The target is a BLUF domain-containing protein from Pseudomonadota.

Target sequence: MDMSDLACWMYISRATILREDADQAIDAIVAVSRPRNAALQITGALVFSGDSFAQAIEGPAEAVAELRALIARDMRHAELMTVADGEQSSRDFASWSLAYSGTAHFVAREIERIRAAIHSEPYHSQRDLRRLLGELSS

Starting minibinder: MSKEEEIDKIIEKYDPQIEKIVKSALEEGKKNGLSKWQAKQKLFKKMDELLEQFKNTDFDYDDIAKALFKRIMKLFNRLRR

The predicted pose of the binder on its target:
């Protein structure tokens, strides 16, 4: 795939999964996502904080658009907010992975801080989310 | 001295504790057969505990938390191989 066609989409959403079901739900998401994203040449990272999802996906523009549509209608989350989208010159992630799943307060707090600033500080929100996902996935 | 330099000096005092936390999480993961995930969850819970020491100080919690997270992840990734 030509690197000049590389697209990126990043979002934060509110999880609708019941706390007692979270481990099973996350396992199911990963089981479907890992092979599908590999087949679509999608790389990126997913984070689950107990209350929220955050994700970056990158890959061929058509594949990113297709996956974005599937994610937007997924009933396991709501209140989806795009943090960034557009073209990229290179990939930030080597593969697609679940970078974090847990209840650590600093992760949840950082996601909420970024969510709250998406409209008022869009550049900082994009930078901060990219950094968080990169650090958690590396 | 800049704000970032001041925070770095404060966190530098905690480098031995940071190293202990990271090594403990990696060793527990290997010993107990934990997934990469389960090890990270334990690591970040220990980080939450360390951050509580800054809760009632004059330091900006978010700045401390970001700097600490960066140092912890850098070391975790280096030692994990």
């Amino acid at each position: 795939m030509d690197m000049s066609d590389l697209a990126c989409w990043m979002y934060i959403s509110r999880a609708t999964i019941l706390r007692e079901d979270a481990d099973q739900a996350i396992d199911a998401i990963v089981a479907v996502s890992r092979p599908r994203n590999a087949a679509l040449q999608i790389t990126g990272a997913l984070v689950f904080s107990g209350d929220s999802f955050a994700q970056a996906i990158e890959g061929p523009a058509e594949a990113v658009a297709e996956l974005r549509a599937l994610i937007a209608r997924d009933m396991r989350h709501a209140e989806l907010m795009t943090v960034a989208d557009g073209e990229q010159s290179s990939r930030d992630f080597a593969s697609w992975s679940l970078a974090y799943s847990g209840t650590a307060h600093f992760v949840a707090r950082e996601i909420e801080r970024i969510r709250a600033a998406i409209h008022s500080e869009p550049y900082h929100s994009q930078r901060d989310l990219r950094r968080l996902l990169g650090e958690l996935s590396s | 001295m800049s704000k970032e330099e001041e925070i770095d000096k404060i966190i530098e005092k905690y480098d031995p504790q940071i190293e202990k936390i990271v090594k403990s999480a990696l060793e527990e993961g290997k010993k107990n057969g934990l997934s990469k995930w389960q090890a990270k969850q334990k690591l970040f819970k220990k980080m939450d505990e360390l951050l509580e020491q800054f809760k009632n100080t004059d330091f900006d919690y978010d700045d401390i938390a970001k700097a600490l997270f960066k140092r912890i992840m850098k070391l975790f990734n280096r030692l994990r191989r």

All structures and changes in binding described here come from computation, not experiment.

What does F44A/M47V/N77T do to the starting binder in the first trial? It is predicted to be deleterious, so the start remains the incumbent, the best design so far. Originally, Phe44 rests against the target's Tyr100 and Leu136, Met47 against its Phe106, and Asn77 hydrogen-bonds to its Ser138. The mutant cannot be placed on the target with confidence. Shrinking two hydrophobic side chains on the binder's second helix may leave the interface underfilled, though no mutation is tested alone.

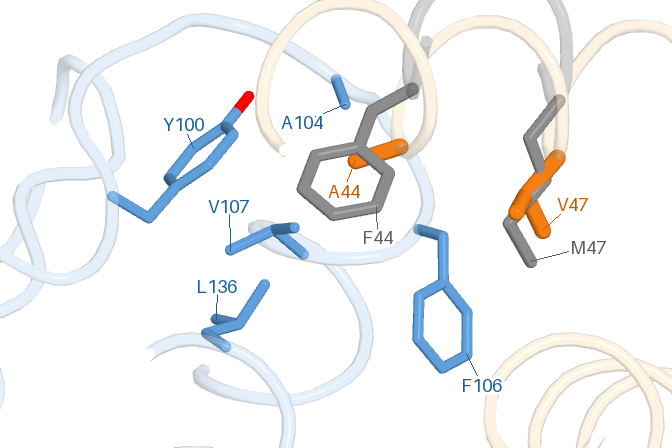
F44A/M47V near Tyr100, Phe106 and Leu136, with old side chains gray, new ones orange and target residues blue. In every panel, a dashed line is a polar contact in that particular model; the description keeps to bonds found in a majority of the models.

How does W37Y/Q41D, also on the second helix, compare? The calculation favors it, and it becomes the incumbent. Tyr37 lies against the target's Leu98, Tyr100 and Ser101, as tryptophan did, and adds a hydrogen bond to its Asp27. Asp41 gives up glutamine's bond to the Thr103 side chain, keeps those to Tyr100 and the Thr103 backbone, and gains one to the Ala104 backbone. A short carboxylate is well suited to accepting bonds from a loop's amide groups, but either mutation could account for the gain.

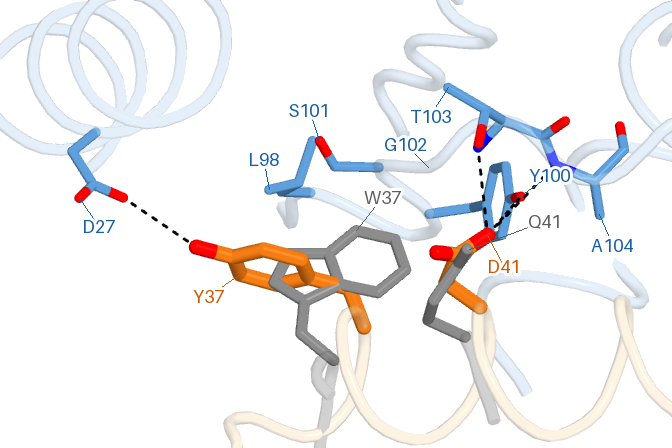
W37Y/Q41D with the target's Asp27, Leu98 and Tyr100 through Ala104.

What follows from L34F/D48E/Y61F? By the model, this variant is less likely to bind, and it is dropped. Position 34, in a binder loop, makes no lasting contact before or after. Glu48 keeps aspartate's hydrogen bonds to the backbone of the target's His105 and Phe106 and also touches Ala104, while Phe61 leans on the target's Arg109 as tyrosine did. These contacts do not explain the decline.

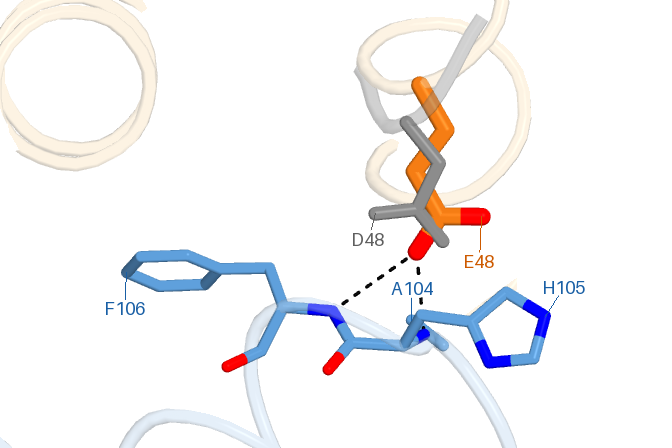
D48E beside the target's Ala104, His105 and Phe106.

How does the incumbent respond to D48A/Y61D/F69L? The trial is predicted to be strongly deleterious and is set aside. No reliable complex emerges, so only the old contacts can guide an explanation. Alanine cannot make Asp48's side-chain hydrogen bonds, and aspartate removes the ring that lay against the target's Arg109. Leucine may poorly replace Phe69, which nestles from the third helix among the target's Phe106, Leu132, Glu135 and Leu136. Any of these losses could matter.

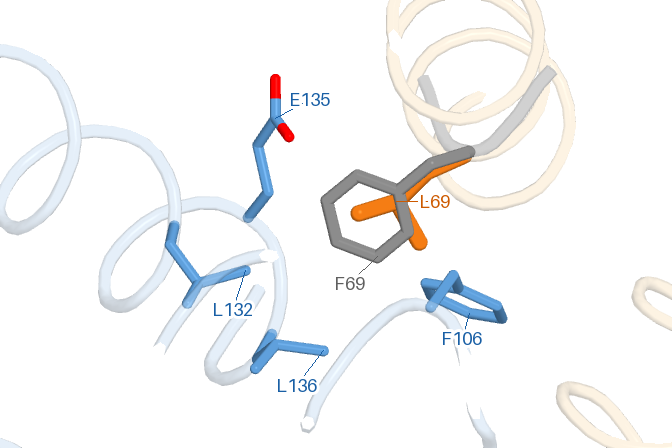
F69L among the target's Phe106, Leu132, Glu135 and Leu136.

What is the effect of K40V/D41N/K70E? The calculation heavily disfavors it, and the incumbent stays. Lys40 had donated hydrogen bonds to the backbone of the target's Ala99 and Leu136, which valine's side chain cannot do. Asn41 removes the charge facing the target's loop, and Glu70 puts an acid where lysine grazed the target's Glu135. All are plausible costs, but the mutant's placement is too uncertain to confirm them.

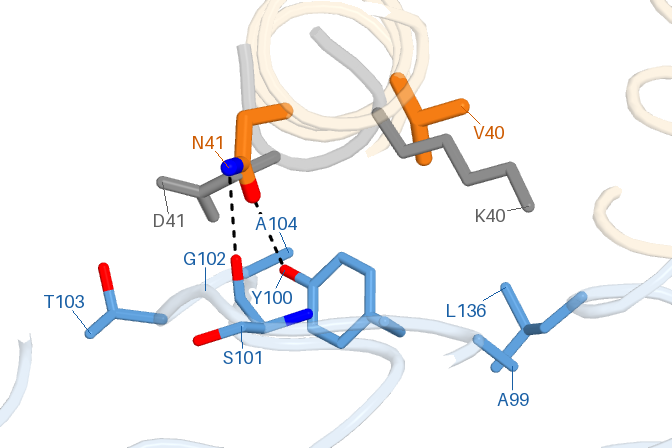
K40V/D41N with the target's Ala99 through Ala104 and Leu136.

Where does K45H/Y61F/K66R lead? It is predicted to be beneficial, and all three mutations are carried forward. His45 preserves lysine's hydrogen bond to the target's Thr103 and its contact with Ala104, and Phe61 still meets Arg109. The visible change is at binder position 66, where arginine lies against the target's Phe106 and forms a salt bridge with Glu110, though it remains near the positive Arg113. That bridge may help, but this trial cannot single it out.

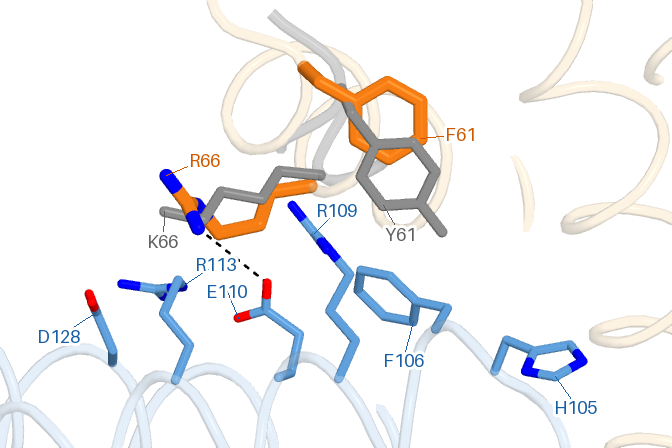
Y61F/K66R with the target's Phe106, Arg109, Glu110 and Arg113.

What happens with N77H alone? The model makes binding less likely, so asparagine is retained. Asn77, on the third helix, hydrogen-bonds to Ser138 at the end of the target chain, whereas histidine only brushes that residue. The larger, stiffer ring probably has more trouble aligning its polar atoms here.

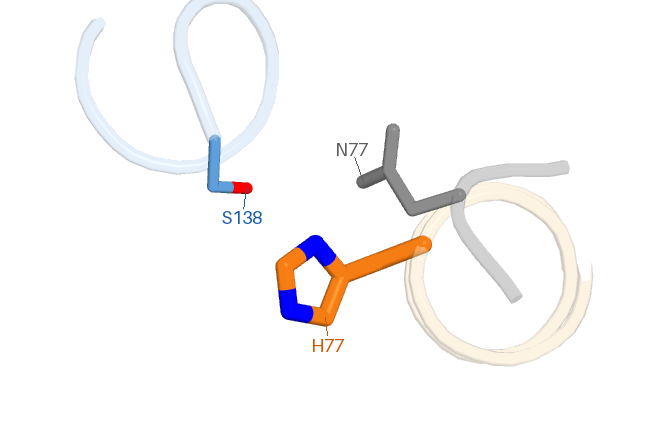
N77H next to the target's Ser138.

How does K31A/F44L/D48E fare? This combination is favored by the calculation and takes over as the incumbent. Position 31 has no persistent target contact. Leu44 keeps phenylalanine's contacts with the target's Tyr100 and Ala104 but loses Val107 and Leu136, while Glu48 holds the His105 and Phe106 backbone and adds contact with Ala104. A smaller residue at 44 may complement a longer one at 48. Since D48E also appeared in a disfavored trial, it cannot be credited on its own.

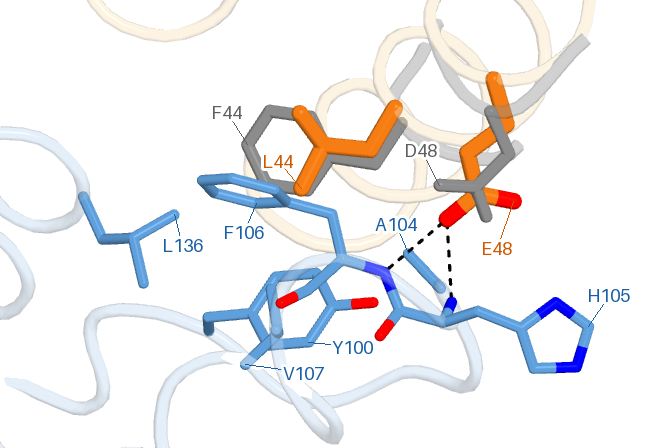
F44L/D48E with the target's Tyr100, Ala104, His105, Phe106, Val107 and Leu136.

What does K3L/D62E change? It is predicted to be neutral and is not adopted. Binder position 3 makes no regular contact with the target. Glu62, like aspartate, forms a salt bridge with the target's Arg109 while sitting near the negative Glu110. Either acid seems able to serve, perhaps because arginine is flexible enough to accommodate both lengths.

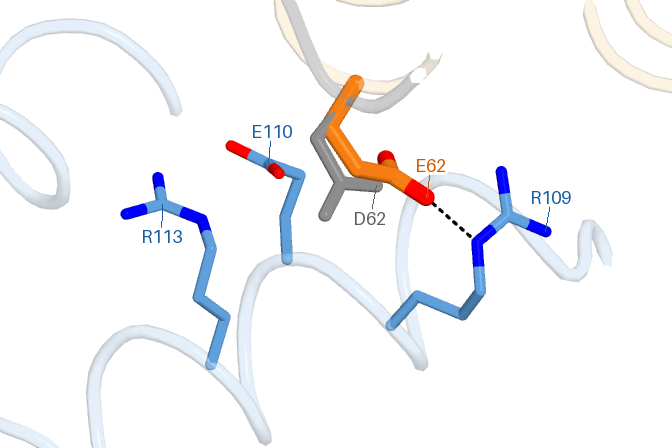
D62E near the target's Arg109, Glu110 and Arg113.

What comes of A65E on the third helix? The mutant is far less likely to bind, by the model, and Ala65 stays. Alanine sits against the target's Phe106. Glutamate keeps that contact and forms salt bridges with Arg109 and Arg113, but it also approaches the target's Glu110, and the binder's Asp62 switches from Arg109 to Arg113. The likely lesson is that new salt bridges need not repay the cost of crowding a charge against a hydrophobic ring.

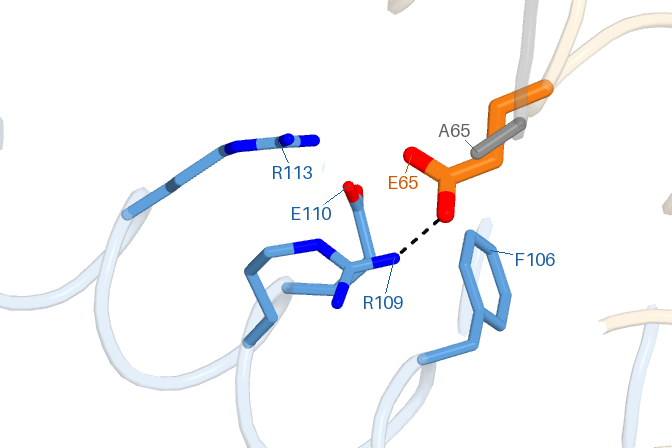
A65E with the target's Phe106, Arg109, Glu110 and Arg113.

What is the result of E48Y? The calculation strongly disfavors it, leaving the incumbent unchanged. Glu48 hydrogen-bonds to the backbone of the target's His105 and Phe106, whereas tyrosine merely rests on His105. Those residues begin a helix, where exposed amide groups and a partial positive charge welcome a carboxylate. This single mutation suggests that capping the helix is worth much more than covering it with a ring.

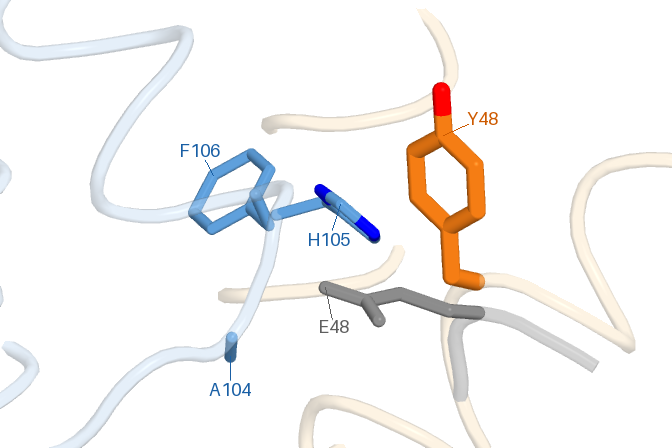
E48Y facing the target's Ala104, His105 and Phe106.

How does K70Y perform? It is predicted to be beneficial and joins the incumbent. Lysine hardly reached the target's Glu135, while tyrosine lies against Arg131, an arginine offering a broad surface for an aromatic ring. Elsewhere, the binder's Lys36 gains a hydrogen bond to the target's Ser137 backbone, and Lys40 trades the Ala99 backbone for that of Glu135. The gain may reflect both the new packing and a better seating against the end of the target's helix.

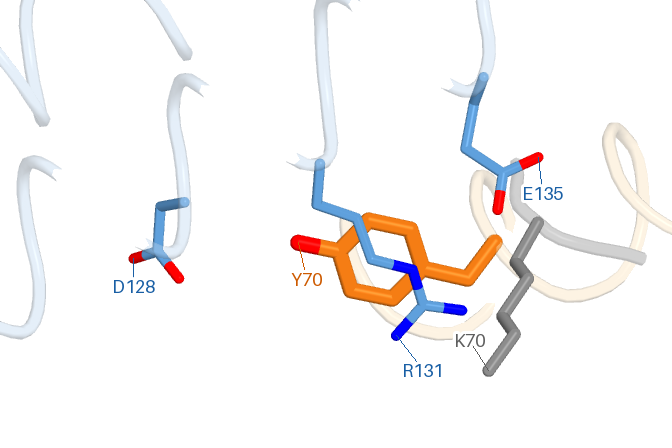
K70Y near the target's Asp128, Arg131 and Glu135.

What does the model make of K9A/I64T/A65E? It finds binding much less likely, and the variant is discarded. Binder positions 9 and 64 have no sustained target contact, though they could affect the fold. Glu65 again meets the target's Phe106 and pairs with Arg109, while the binder's Asp62 loses its own bridge to that arginine. Given its effect alone, A65E is the leading suspect.

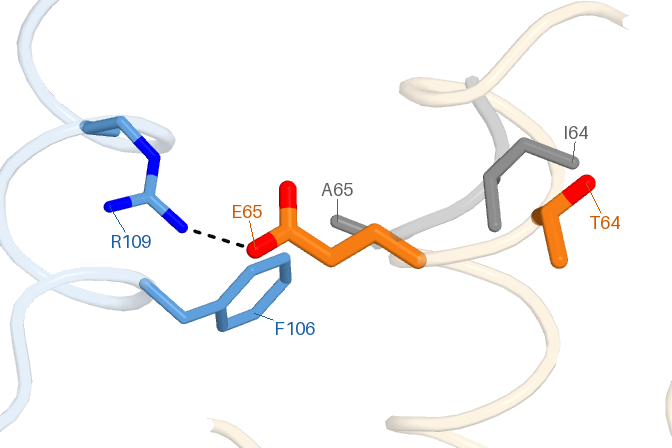
I64T/A65E with the target's Phe106 and Arg109.

What happens when R66K restores the original residue? The calculation shows no real preference, so Arg66 remains. Lysine exchanges the salt bridge with the target's Glu110 for one with Asp128, touches Phe106, and is still close to Arg113. Either positive side chain apparently finds an acidic partner, which cautions against attributing the earlier K45H/Y61F/K66R gain to arginine.

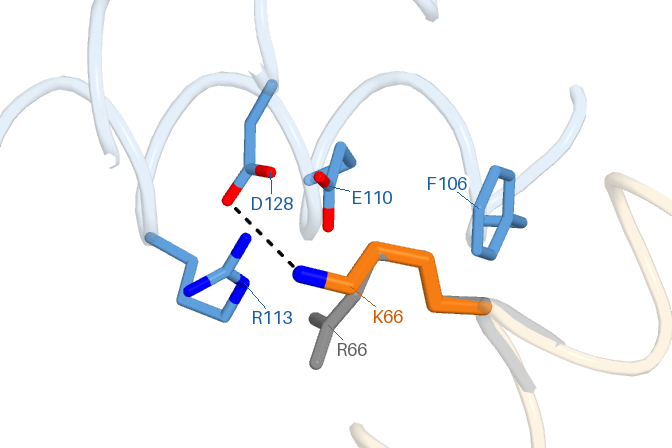
R66K among the target's Phe106, Glu110, Arg113 and Asp128.

How does Y70R compare with the incumbent? It is predicted to be deleterious, and tyrosine is kept. Arg70 lies against the target's Glu135 instead of Arg131, without forming a salt bridge. The binder's Lys36 and Lys40 also lose their bonds to the backbone of Ser137, Glu135 and Ser138. This largely undoes the changes seen with K70Y, supporting the idea that tyrosine suits this site better than a positive side chain.

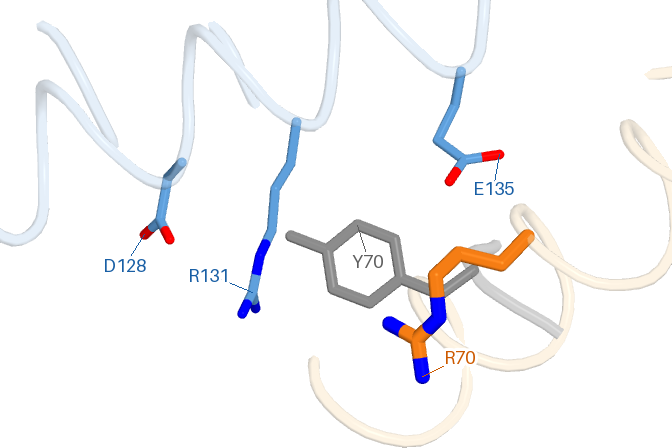
Y70R near the target's Asp128, Arg131 and Glu135.

What does D60P/A65E/N77H bring? It is sharply disfavored by the calculation and goes no further. Pro60, in a binder loop, has no stable target contact, and Glu65 again places a charge against the target's Phe106 while bridging to Arg109 and Arg113. His77 bonds to the backbone of Glu135 and Ser138 but lacks the bond Asn77 now makes to the Glu135 side chain. A65E and N77H were each disfavored alone, so both may contribute.

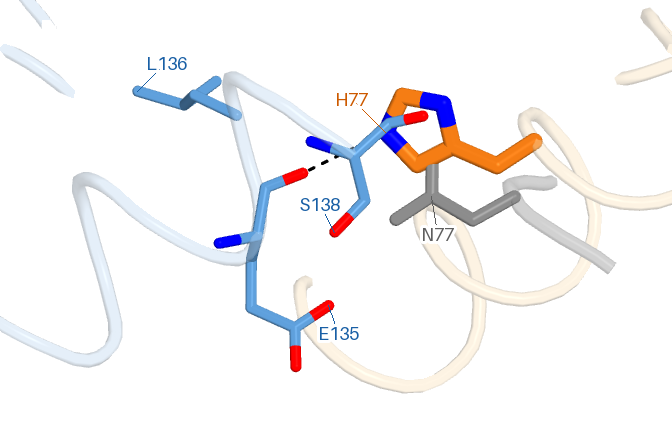
N77H with the target's Glu135, Leu136 and Ser138.

What is the outcome of I21L/A65E/Y70R? A large deleterious effect is predicted, and the incumbent holds. Position 21, on the first helix, has no settled contact with the target. Glu65 once more touches the target's Phe106 and pairs with Arg109, while Arg70 leaves Arg131 and only skims Glu135. Both mutations were unfavorable separately, and combining them shows no sign of rescue.

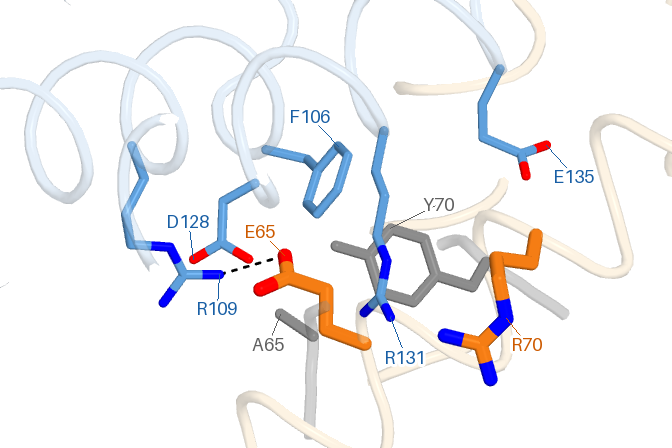
A65E/Y70R with the target's Phe106, Arg109, Arg131 and Glu135.

How does N77H alone behave in the present incumbent? By the model it is less likely to bind, so Asn77 stays. Histidine keeps the bond to the target's Glu135 backbone and the contact with Ser138, but loses the bond to the Glu135 side chain. The binder's Lys36 and Lys40 also give up backbone bonds nearby. Asparagine's compact amide seems the better fit for this polar site.

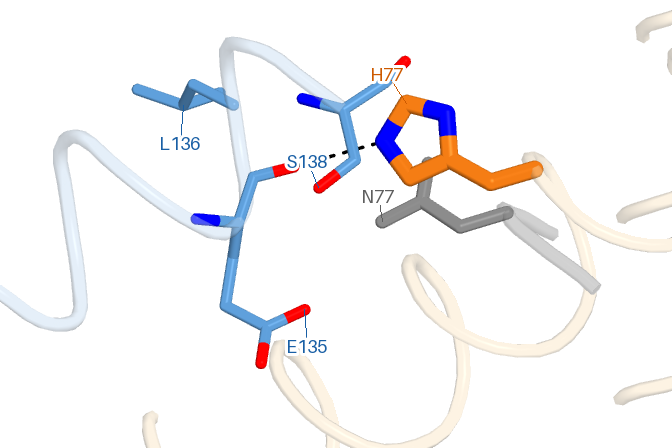
N77H beside the target's Glu135, Leu136 and Ser138.

What does L44Y/Y70W do? The calculation disfavors it by a wide margin, and it is not kept. Leu44 had fitted against the target's Tyr100 and Ala104, and Tyr70 against Arg131, but the mutant yields no trustworthy arrangement. Phenylalanine was accommodated at 44 earlier, so tyrosine's hydroxyl may be a problem, or tryptophan may be too bulky at 70. The trial cannot distinguish the two.

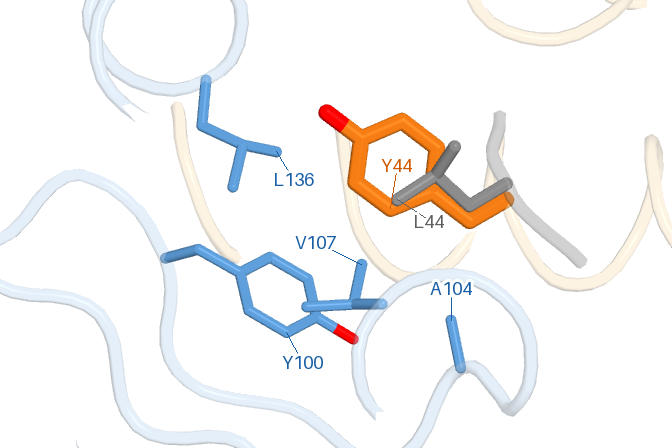
L44Y with the target's Tyr100, Ala104, Val107 and Leu136.

The best design overall is the incumbent established by K70Y. It carries K31A/W37Y/Q41D/F44L/K45H/D48E/Y61F/K66R/K70Y, has a confidently modelled interface, and is predicted to be far more likely to bind than the start.

Final sequence: MSKEEEIDKIIEKYDPQIEKIVKSALEEGKANGLSKYQAKDKLLHKMEELLEQFKNTDFDFDDIARALFYRIMKLFNRLRR

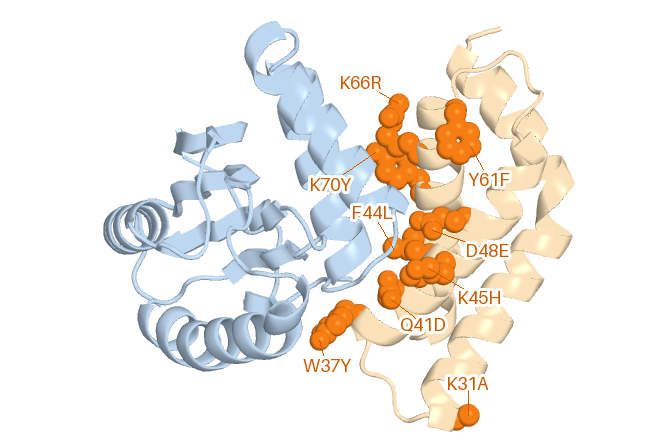
The final complex, with the target pale blue, the binder pale orange and side chains that differ from the start as orange spheres.

Against this target, the predictions favor a hydrophobic center bordered by hydrogen bonds to exposed backbone. In the center, the binder's Leu44, Met47, Ala65 and Phe69 cover the target's Tyr100, Ala104, Phe106, Leu132 and Leu136. Along the target's loop, the favored design uses Tyr37, Asp41 and His45, with an acid at 48 capping the helix at His105 and Phe106. At the target's chain end, it places tyrosine at 70 against Arg131, asparagine at 77 on Glu135, and Lys36, Lys40 and Arg80 on the backbone. Charged positions at the edge appear more forgiving, taking either acid at 62 and either lysine or arginine at 66.

The clearest substitutions to avoid, each disfavored alone, are glutamate at 65, tyrosine at 48, arginine at 70 and histidine at 77. Alanine or tyrosine at 44, valine at 40 or 47, leucine at 69 and tryptophan at 70 also deserve caution, although they were disfavored only in combination with other mutations.